Student: What is the target, and where is its site?

Tutor: It is a Roadblock/LAMTOR2 domain-containing protein from unclassified Deltaproteobacteria, possibly just one domain. The site is a largely helical surface formed by both ends of the chain.

Student: The target sequence is: MFQEILQKISTHVDGVMGCMLLDHDSVPISQIFPNVDEESITMMAVEVTNLLASLKKRNALEEMGQVEEFMLTTERLTALCRIVGGEYILLLALAPNADIERGRTMLRLMSPWIEKIL

The starting binder, a nanobody, is: QVQLVESGGGSVQAGGSLRLSCAASGVLGSNYLLGWFRQAPGKQREFVAAIFADGTSRYYADSVKGRFTITRDNAKNTMYLQMDSLKPEDTAVYYCNAVDFDSISDDNQYWGQGTQVTVSS

This is the structural model for those sequences.
């Protein structure tokens, strides 16, 4: 099921370089990489997970509630990240000319679906 | 705009069967995901079953595997949930859902009004 959901996201958002569903240890539950080098996207996913682990250790953020989403933009891609079910990561890697807001909306709308299945 | 209408809910004894229907009025895109969810009193809405537009990929929650069957009739624009060997734990309001991947708006998901299923012991 997850592979097909990631495929639907990837074909209905322009400029997708990769889409991943990760557990809290950065282990892919499912992933897809349309026409790109998956190693770069996988390295980004590891860095995203490390960043989340670091943020969870900071006392100041504990009172602000759980992280729901964040975005990391580099010269070569944007990683859109949404936390699903408290500890899973839905990651969408986009090319520089992609429609970021459509990608962000798609992750927001699909997250409740994914959460109820996990 | 699409409207989803559930039917087929009701009361049944444990071990009985019901068939839920979800009819879509309006136009869905060519790429959509149909699903059934349920909400028991005092619980969060939970996943029951889903079917992708191509009809070849069907998924079930572990609690209903082997008892429930999701099917789709493209000609009637209707999805069905056959519920067999019903248990009191299946008592809930059942909602159908559609995700239209061709939609470019925040309203790419549609929910029905819900239909009550009550299973008595």
């Amino acid at each position: 099921m997850f592979q097909e959901i990631l495929q639907k996201i990837s074909t209905h958002v322009d400029g997708v370089m990769g889409c991943m569903l990760l557990d809290h240890d950065s282990v892919p539950i499912s992933q897809i990489f349309p026409n790109v080098d998956e190693e770069s996207i996988t390295m980004m996913a590891v860095e995203v997970t490390n960043l989340l682990a670091s943020l969870k250790k900071r006392n100041a953020l504990e009172e602000m509630g759980q992280v729901e989403e964040f975005m990391l933009t580099t010269e070569r891609l944007t990683a859109l990240c949404r936390i699903v079910g408290g500890e899973y990561i839905l990651l969408l890697a986009l090319a520089p000319n992609a429609d970021i807001e459509r990608g962000r909306t798609m992750l927001r709308l699909m997250s409740p679906w994914i959460e109820k299945i996990l | 705009q699409v409207q989803l209408v559930e039917s087929g809910g009701g009361s049944v004894q444990a071990g009985g069967s019901l068939r839920l229907s979800c009819a879509a009025s309006g136009v869905l895109g060519s790429n959509y995901l149909l699903g059934w969810f349920r909400q028991a009193p005092g619980k969060q809405r939970e996943f029951v079953a889903a079917i992708f537009a191509d009809g070849t990929s069907r998924y079930y929650a572990d609690s209903v595997k082997g008892r429930f069957t999701i099917t789709r009739d493209n000609a009637k624009n209707t999805m069905y949930l056959q519920m067999d060997s019903l248990k009191p734990e299946d008592t809930a309001v059942y909602y159908c859902n559609a995700v239209d991947f061709d939609s470019i708006s925040d309203d790419n998901q549609y929910w029905g009004q819900g239909t009550q299923v009550t299973v008595s012991s």

Tutor: Numbering runs sequentially along each chain, and all replacements are in the binder. Every structure here is modeled, so every binding effect is a prediction.

Student: Is tyrosine 59 to phenylalanine, with asparagine 108 to arginine, neutral for binding?

Tutor: No, it's predicted to be detrimental. In CDR2, Tyr59 hydrogen-bonds to the target's Glu4 and Met1 backbone, and phenylalanine lacks its hydroxyl. In CDR3, Asn108 rests against target Leu109. The mutant cannot be placed reliably, so the cause is uncertain.

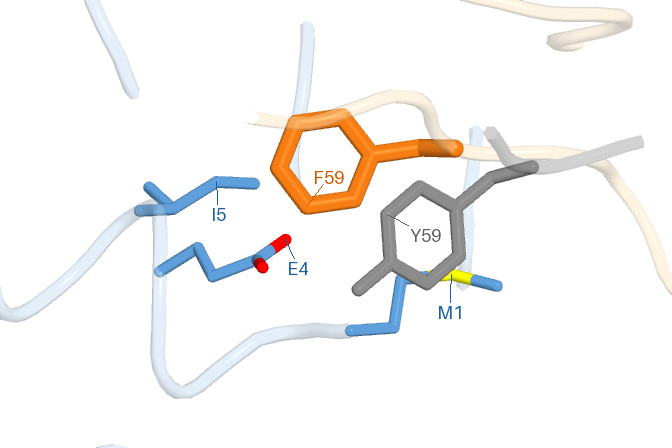
Tyrosine 59 to phenylalanine near target Met1, Glu4 and Ile5, with the old side chain gray, the new orange and target residues blue. In every panel, a dashed line is a polar contact in that particular model; a bond that most other predictions lack is treated as absent in the text.

Student: Any binding penalty from phenylalanine 52 to tryptophan with tyrosine 59 to valine?

Tutor: Yes, a predicted penalty against the starting design. Phe52, in CDR2, lies against target Glu4 and Lys8. Tryptophan adds bulk there, while valine removes Tyr59's ring and hydroxyl. Either might matter, but no dependable pose emerges.

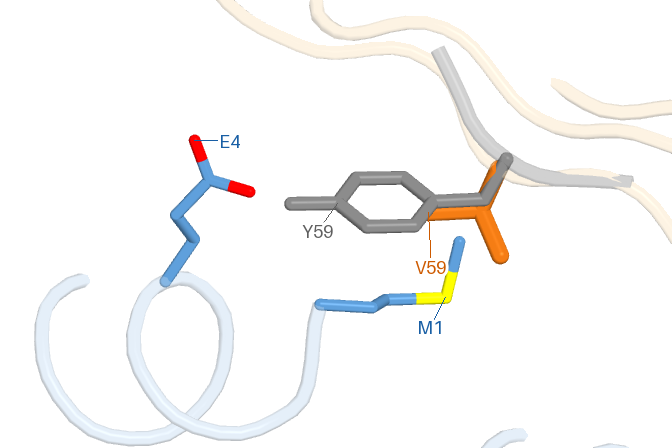
Tyrosine 59 to valine, overlaid on the earlier pose, near target Met1 and Glu4.

Student: Would you expect asparagine 31 to threonine with glycine 35 to leucine to loosen the hold?

Tutor: Yes, the modeled hold loosens greatly. In CDR1, Asn31 hydrogen-bonds to target Lys8 and touches His12, while Gly35 grazes target Trp113. Leucine may not fit there, though the mutant's placement is too uncertain to tell.

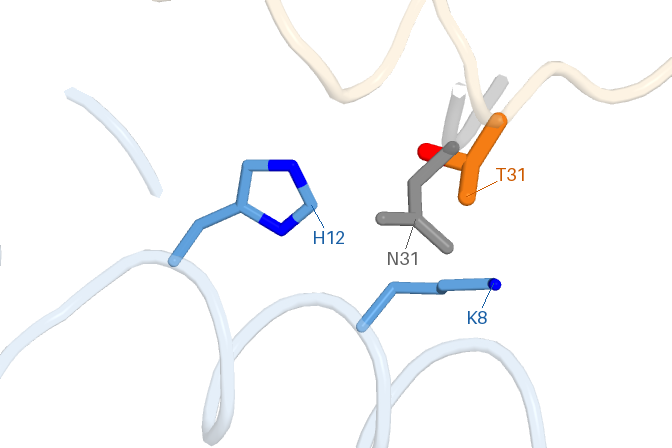
Asparagine 31 to threonine near target Lys8 and His12.

Student: Is aspartate 102 to arginine with aspartate 107 to asparagine a neutral change?

Tutor: No, it's predicted to be highly beneficial, and becomes the running best. In CDR3, position 102 trades a hydrogen bond to target His12 for glancing contact with His12 and the target's own Arg102. Position 107, previously without steady contact, brushes target Leu109. The binder's Ser30 backbone replaces Asn31 in bonding to target Lys8, and binder Gln109 meets target Trp113, though Ile104 eases off target Arg102. Removing negative charge may help, but these contacts hardly explain so large a gain.

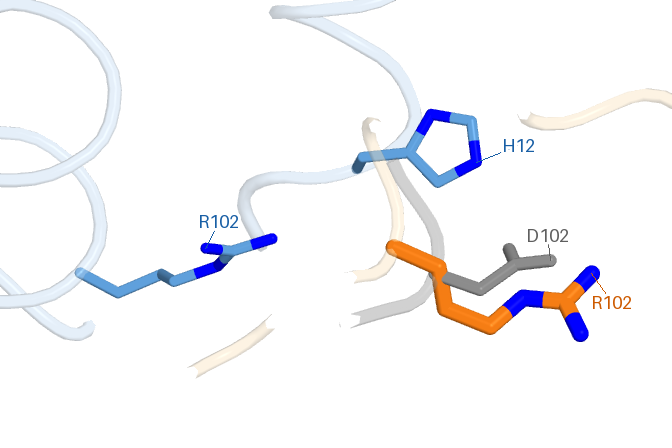
Aspartate 102 to arginine near target His12 and Arg102.

Student: Any penalty from valine 99 to phenylalanine with phenylalanine 101 to methionine?

Tutor: Yes, a heavy predicted penalty. In CDR3, Val99 sits against target Met110 and Trp113, and Phe101 spans target Lys8, His12, Met106 and Met110. Moving the ring may spoil this largely hydrophobic fit, although the mutant has no trustworthy pose.

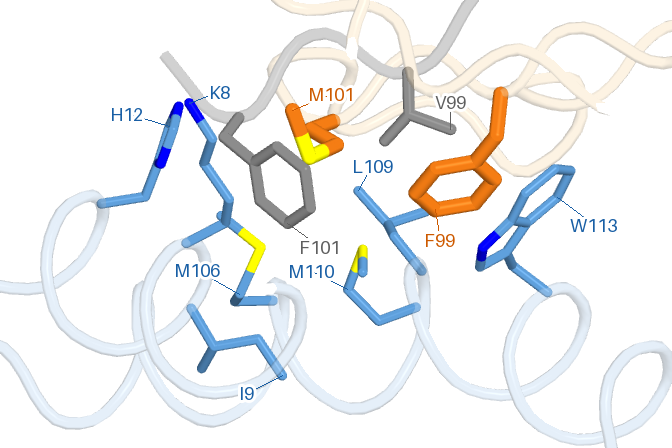
Valine 99 to phenylalanine and phenylalanine 101 to methionine near target Lys8, His12, Met106, Met110 and Trp113.

Student: Would leucine 33 to tryptophan with asparagine 108 to valine loosen the hold?

Tutor: Yes, the computed hold loosens sharply. Leu33, in CDR1, nestles against target Ile5 and Trp113, and Asn108 against target Leu109. Both replacements are hydrophobic, so shape may be the problem, but the new contacts are unresolved.

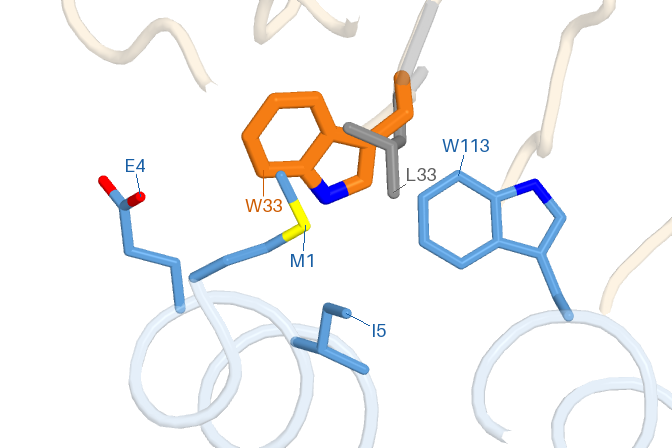
Leucine 33 to tryptophan, overlaid on the earlier pose, near target Ile5 and Trp113.

Student: Is serine 30 to threonine with leucine 33 to isoleucine neutral?

Tutor: No, it's predicted to be very detrimental. Position 30, in CDR1, loses its backbone hydrogen bond to target Lys8, and Ile33 keeps target Trp113 but loses Ile5. Both new side chains branch close to the backbone, which may suit this loop poorly.

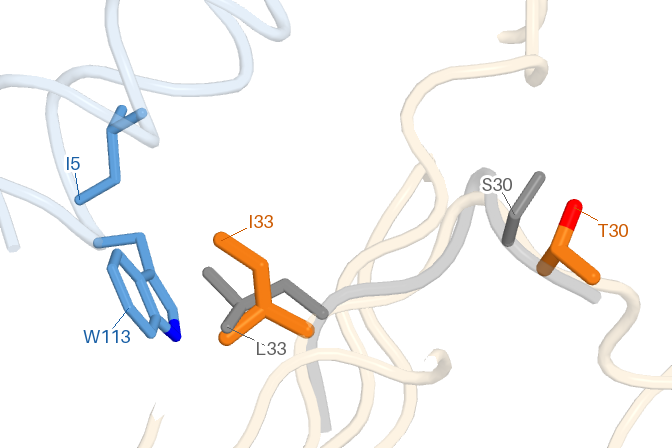
Leucine 33 to isoleucine and serine 30 to threonine, with target Ile5 and Trp113.

Student: Any penalty from phenylalanine 52 to leucine with asparagine 97 to tyrosine?

Tutor: Yes, a large one is predicted. Phe52 covers target Met1, Glu4, Ile5 and Lys8, and Asn97, in CDR3, hydrogen-bonds to target Trp113. Leucine offers less surface and tyrosine needs more room, but without a credible pose these remain guesses.

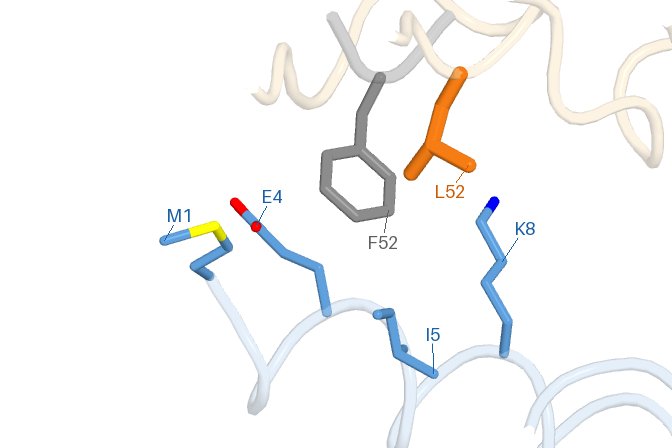
Phenylalanine 52 to leucine near target Met1, Glu4, Ile5 and Lys8.

Student: Would tyrosine 59 to phenylalanine with asparagine 108 to lysine loosen the hold?

Tutor: Yes, considerably, in the prediction. As in the first mutant, the hydroxyl that bonds to target Glu4 disappears and positive charge replaces a residue beside target Leu109. The placement is again unreliable, and the two effects can't be separated.

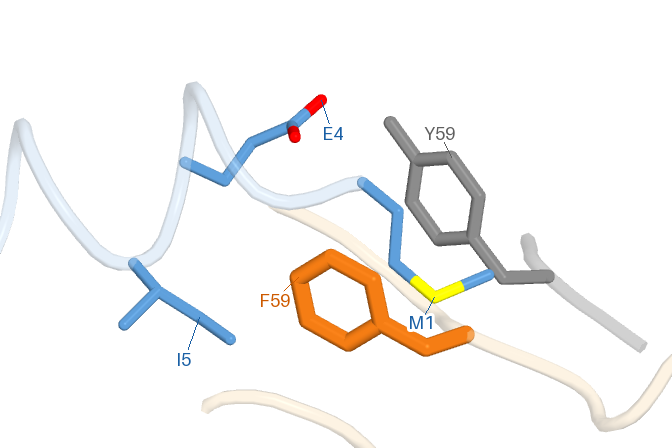
Tyrosine 59 to phenylalanine near target Met1, Glu4 and Ile5.

Student: Is aspartate 54 to serine with isoleucine 104 to leucine neutral?

Tutor: No, it's predicted to be beneficial, and both join the running best. Position 54, in CDR2, gives up its salt bridge to target Lys8. In CDR3, Ile104 only skimmed target Arg102, whereas Leu104 settles against Arg102, Met106 and Leu109. Binder Phe101 also gains target Ile9, and framework Trp111 reaches target Lys116. Better hydrophobic packing plausibly outweighs the lost bridge, though neither replacement is tested alone.

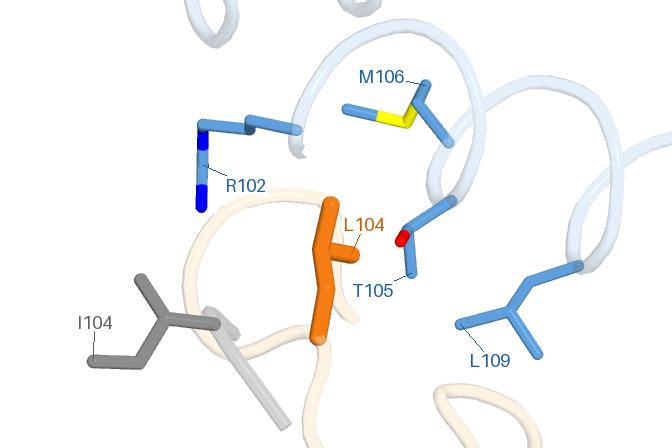
Isoleucine 104 to leucine near target Arg102, Thr105, Met106 and Leu109.

Student: Any penalty from asparagine 31 to aspartate with phenylalanine 101 to methionine?

Tutor: Yes, a steep predicted penalty. Asn31 had only slight contact with target His12; Asp31 hydrogen-bonds to it and forms a salt bridge with target Lys8. But Met101 keeps only target Lys8 and Met110, losing Ile5, Ile9, His12 and Met106. A flexible chain seems a poor substitute for the broad ring.

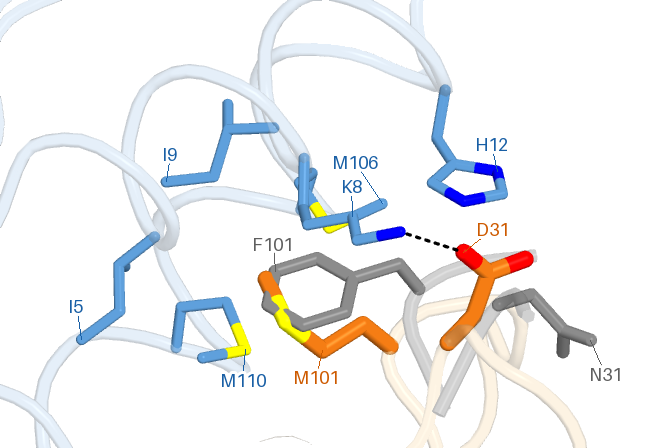
Phenylalanine 101 to methionine and asparagine 31 to aspartate near target Ile5, Lys8, Ile9, His12, Met106 and Met110.

Student: Would asparagine 31 to aspartate with phenylalanine 52 to tryptophan loosen the hold?

Tutor: Yes, the modeled hold is far looser. Asp31 makes the same bonds, and Trp52 swaps target Met1 for Lys8. Elsewhere, binder Ser30 loses its bond to Lys8, and Leu104 leaves target Met106 and Leu109. The new polar contacts, including a salt bridge from binder Asp106 to target Arg108, apparently don't compensate.

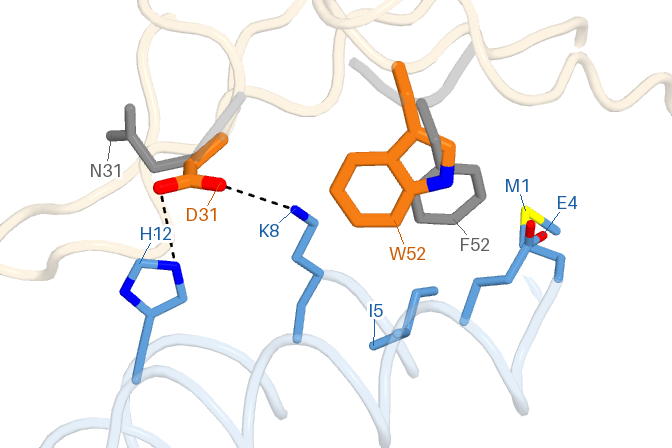
Phenylalanine 52 to tryptophan and asparagine 31 to aspartate near target Met1, Glu4, Ile5, Lys8 and His12.

Student: Is phenylalanine 52 to tryptophan with valine 99 to phenylalanine neutral?

Tutor: No, it's predicted to be strongly detrimental. Phe52 already meets target Met1, Glu4 and Ile5, and Val99 meets target Met110 and Trp113. Enlarging both could crowd the interface, but no convincing pose confirms that.

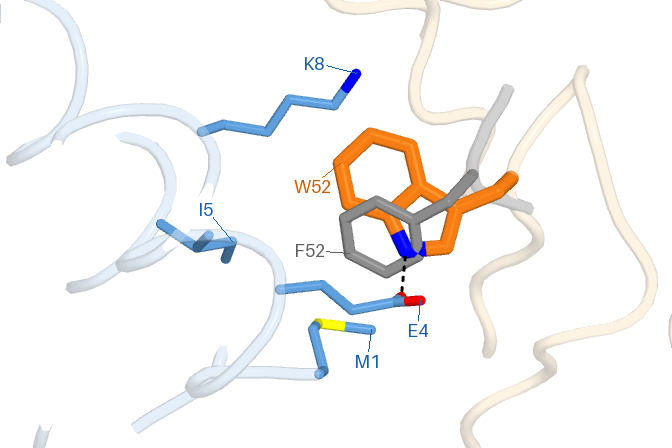
Phenylalanine 52 to tryptophan near target Met1, Glu4, Ile5 and Lys8.

Student: Any penalty from phenylalanine 52 to tryptophan with phenylalanine 101 to methionine?

Tutor: Yes, a severe predicted penalty. Both original rings touch target Ile5, so changing them together may disturb one shared patch. The mutant's own contacts are undetermined.

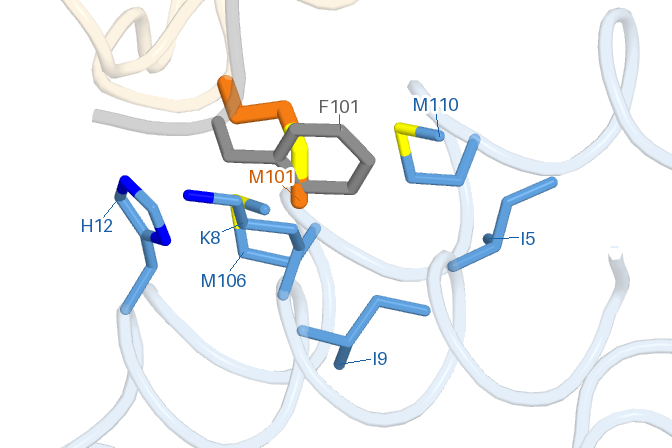
Phenylalanine 101 to methionine near target Ile5, Lys8, Ile9, His12, Met106 and Met110.

Student: Would arginine 58 to alanine with valine 99 to phenylalanine loosen the hold?

Tutor: Yes, a much looser hold is expected. Position 58, in CDR2, has no steady contact either way. Phe99 adds target Leu109 to Met110 and Trp113, but the binder's Phe37, Phe52 and Ser57 lose target Ile117, Met1 and Glu4, respectively. The ring may shift the binder, though Arg58 could matter indirectly.

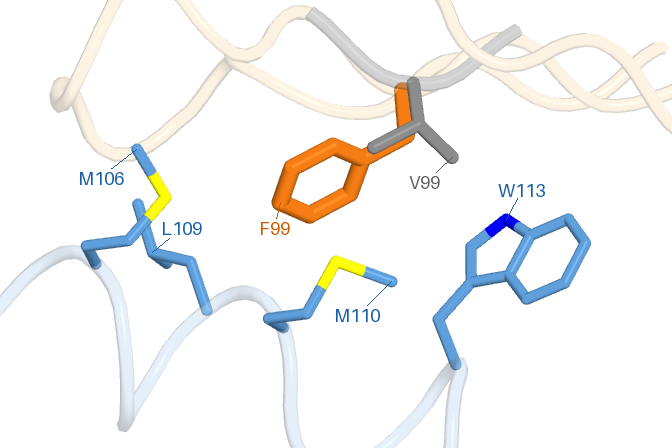
Valine 99 to phenylalanine near target Met106, Leu109, Met110 and Trp113.

Student: Is valine 99 to phenylalanine with phenylalanine 101 to methionine neutral in the current running best?

Tutor: No, it's again predicted to be very detrimental, with no reliable placement. Val99 and Phe101 both touch target Met110, and their original shapes seem to suit that surface better.

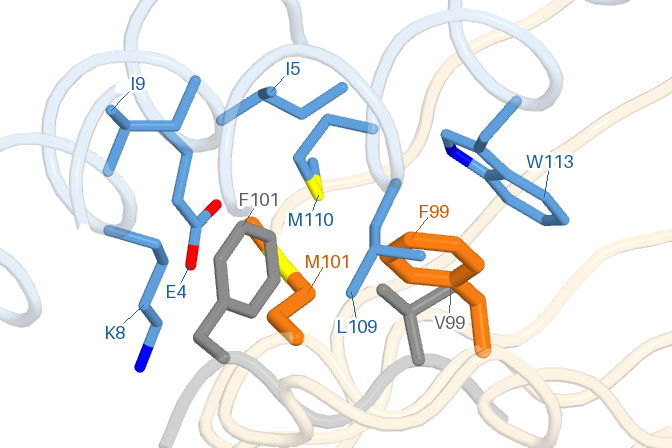
Valine 99 to phenylalanine and phenylalanine 101 to methionine near target Ile5, Lys8, Ile9, Met110 and Trp113.

Student: Which design is best overall?

Tutor: The one carrying Ser54, Arg102, Leu104 and Asn107. It is predicted to bind far better than the start, with moderate confidence in its interface.

Its sequence is: QVQLVESGGGSVQAGGSLRLSCAASGVLGSNYLLGWFRQAPGKQREFVAAIFASGTSRYYADSVKGRFTITRDNAKNTMYLQMDSLKPEDTAVYYCNAVDFRSLSDNNQYWGQGTQVTVSS

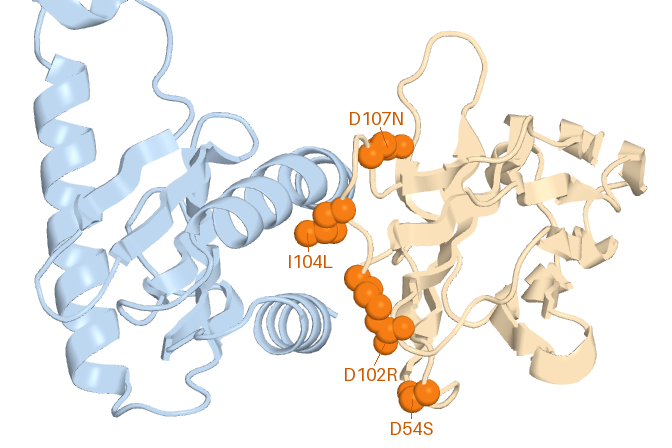
The final complex, with the target pale blue, the binder pale orange and side chains differing from the start as orange spheres.

Student: What does this target want from a binder?

Tutor: The predictions favor closely fitted hydrophobic side chains. The binder's Phe101 spans target Ile5, Ile9, Met106 and Met110, with Leu104 against Met106 and Leu109. Leu33, compact Val99 and framework Phe37 surround target Trp113, while polar Asn97 hydrogen-bonds to it. Phe47, Phe52 and Tyr59 cover target Met1, and Ser57 bonds to Glu4. Arginine at 102 with asparagine at 107 is favored over two aspartates.

Since replacements come in pairs, individual effects remain inferred. Still, the predictions argue against larger rings at 33, 52 or 99, methionine at 101, losing Tyr59, and gaining salt bridges at the expense of hydrophobic packing.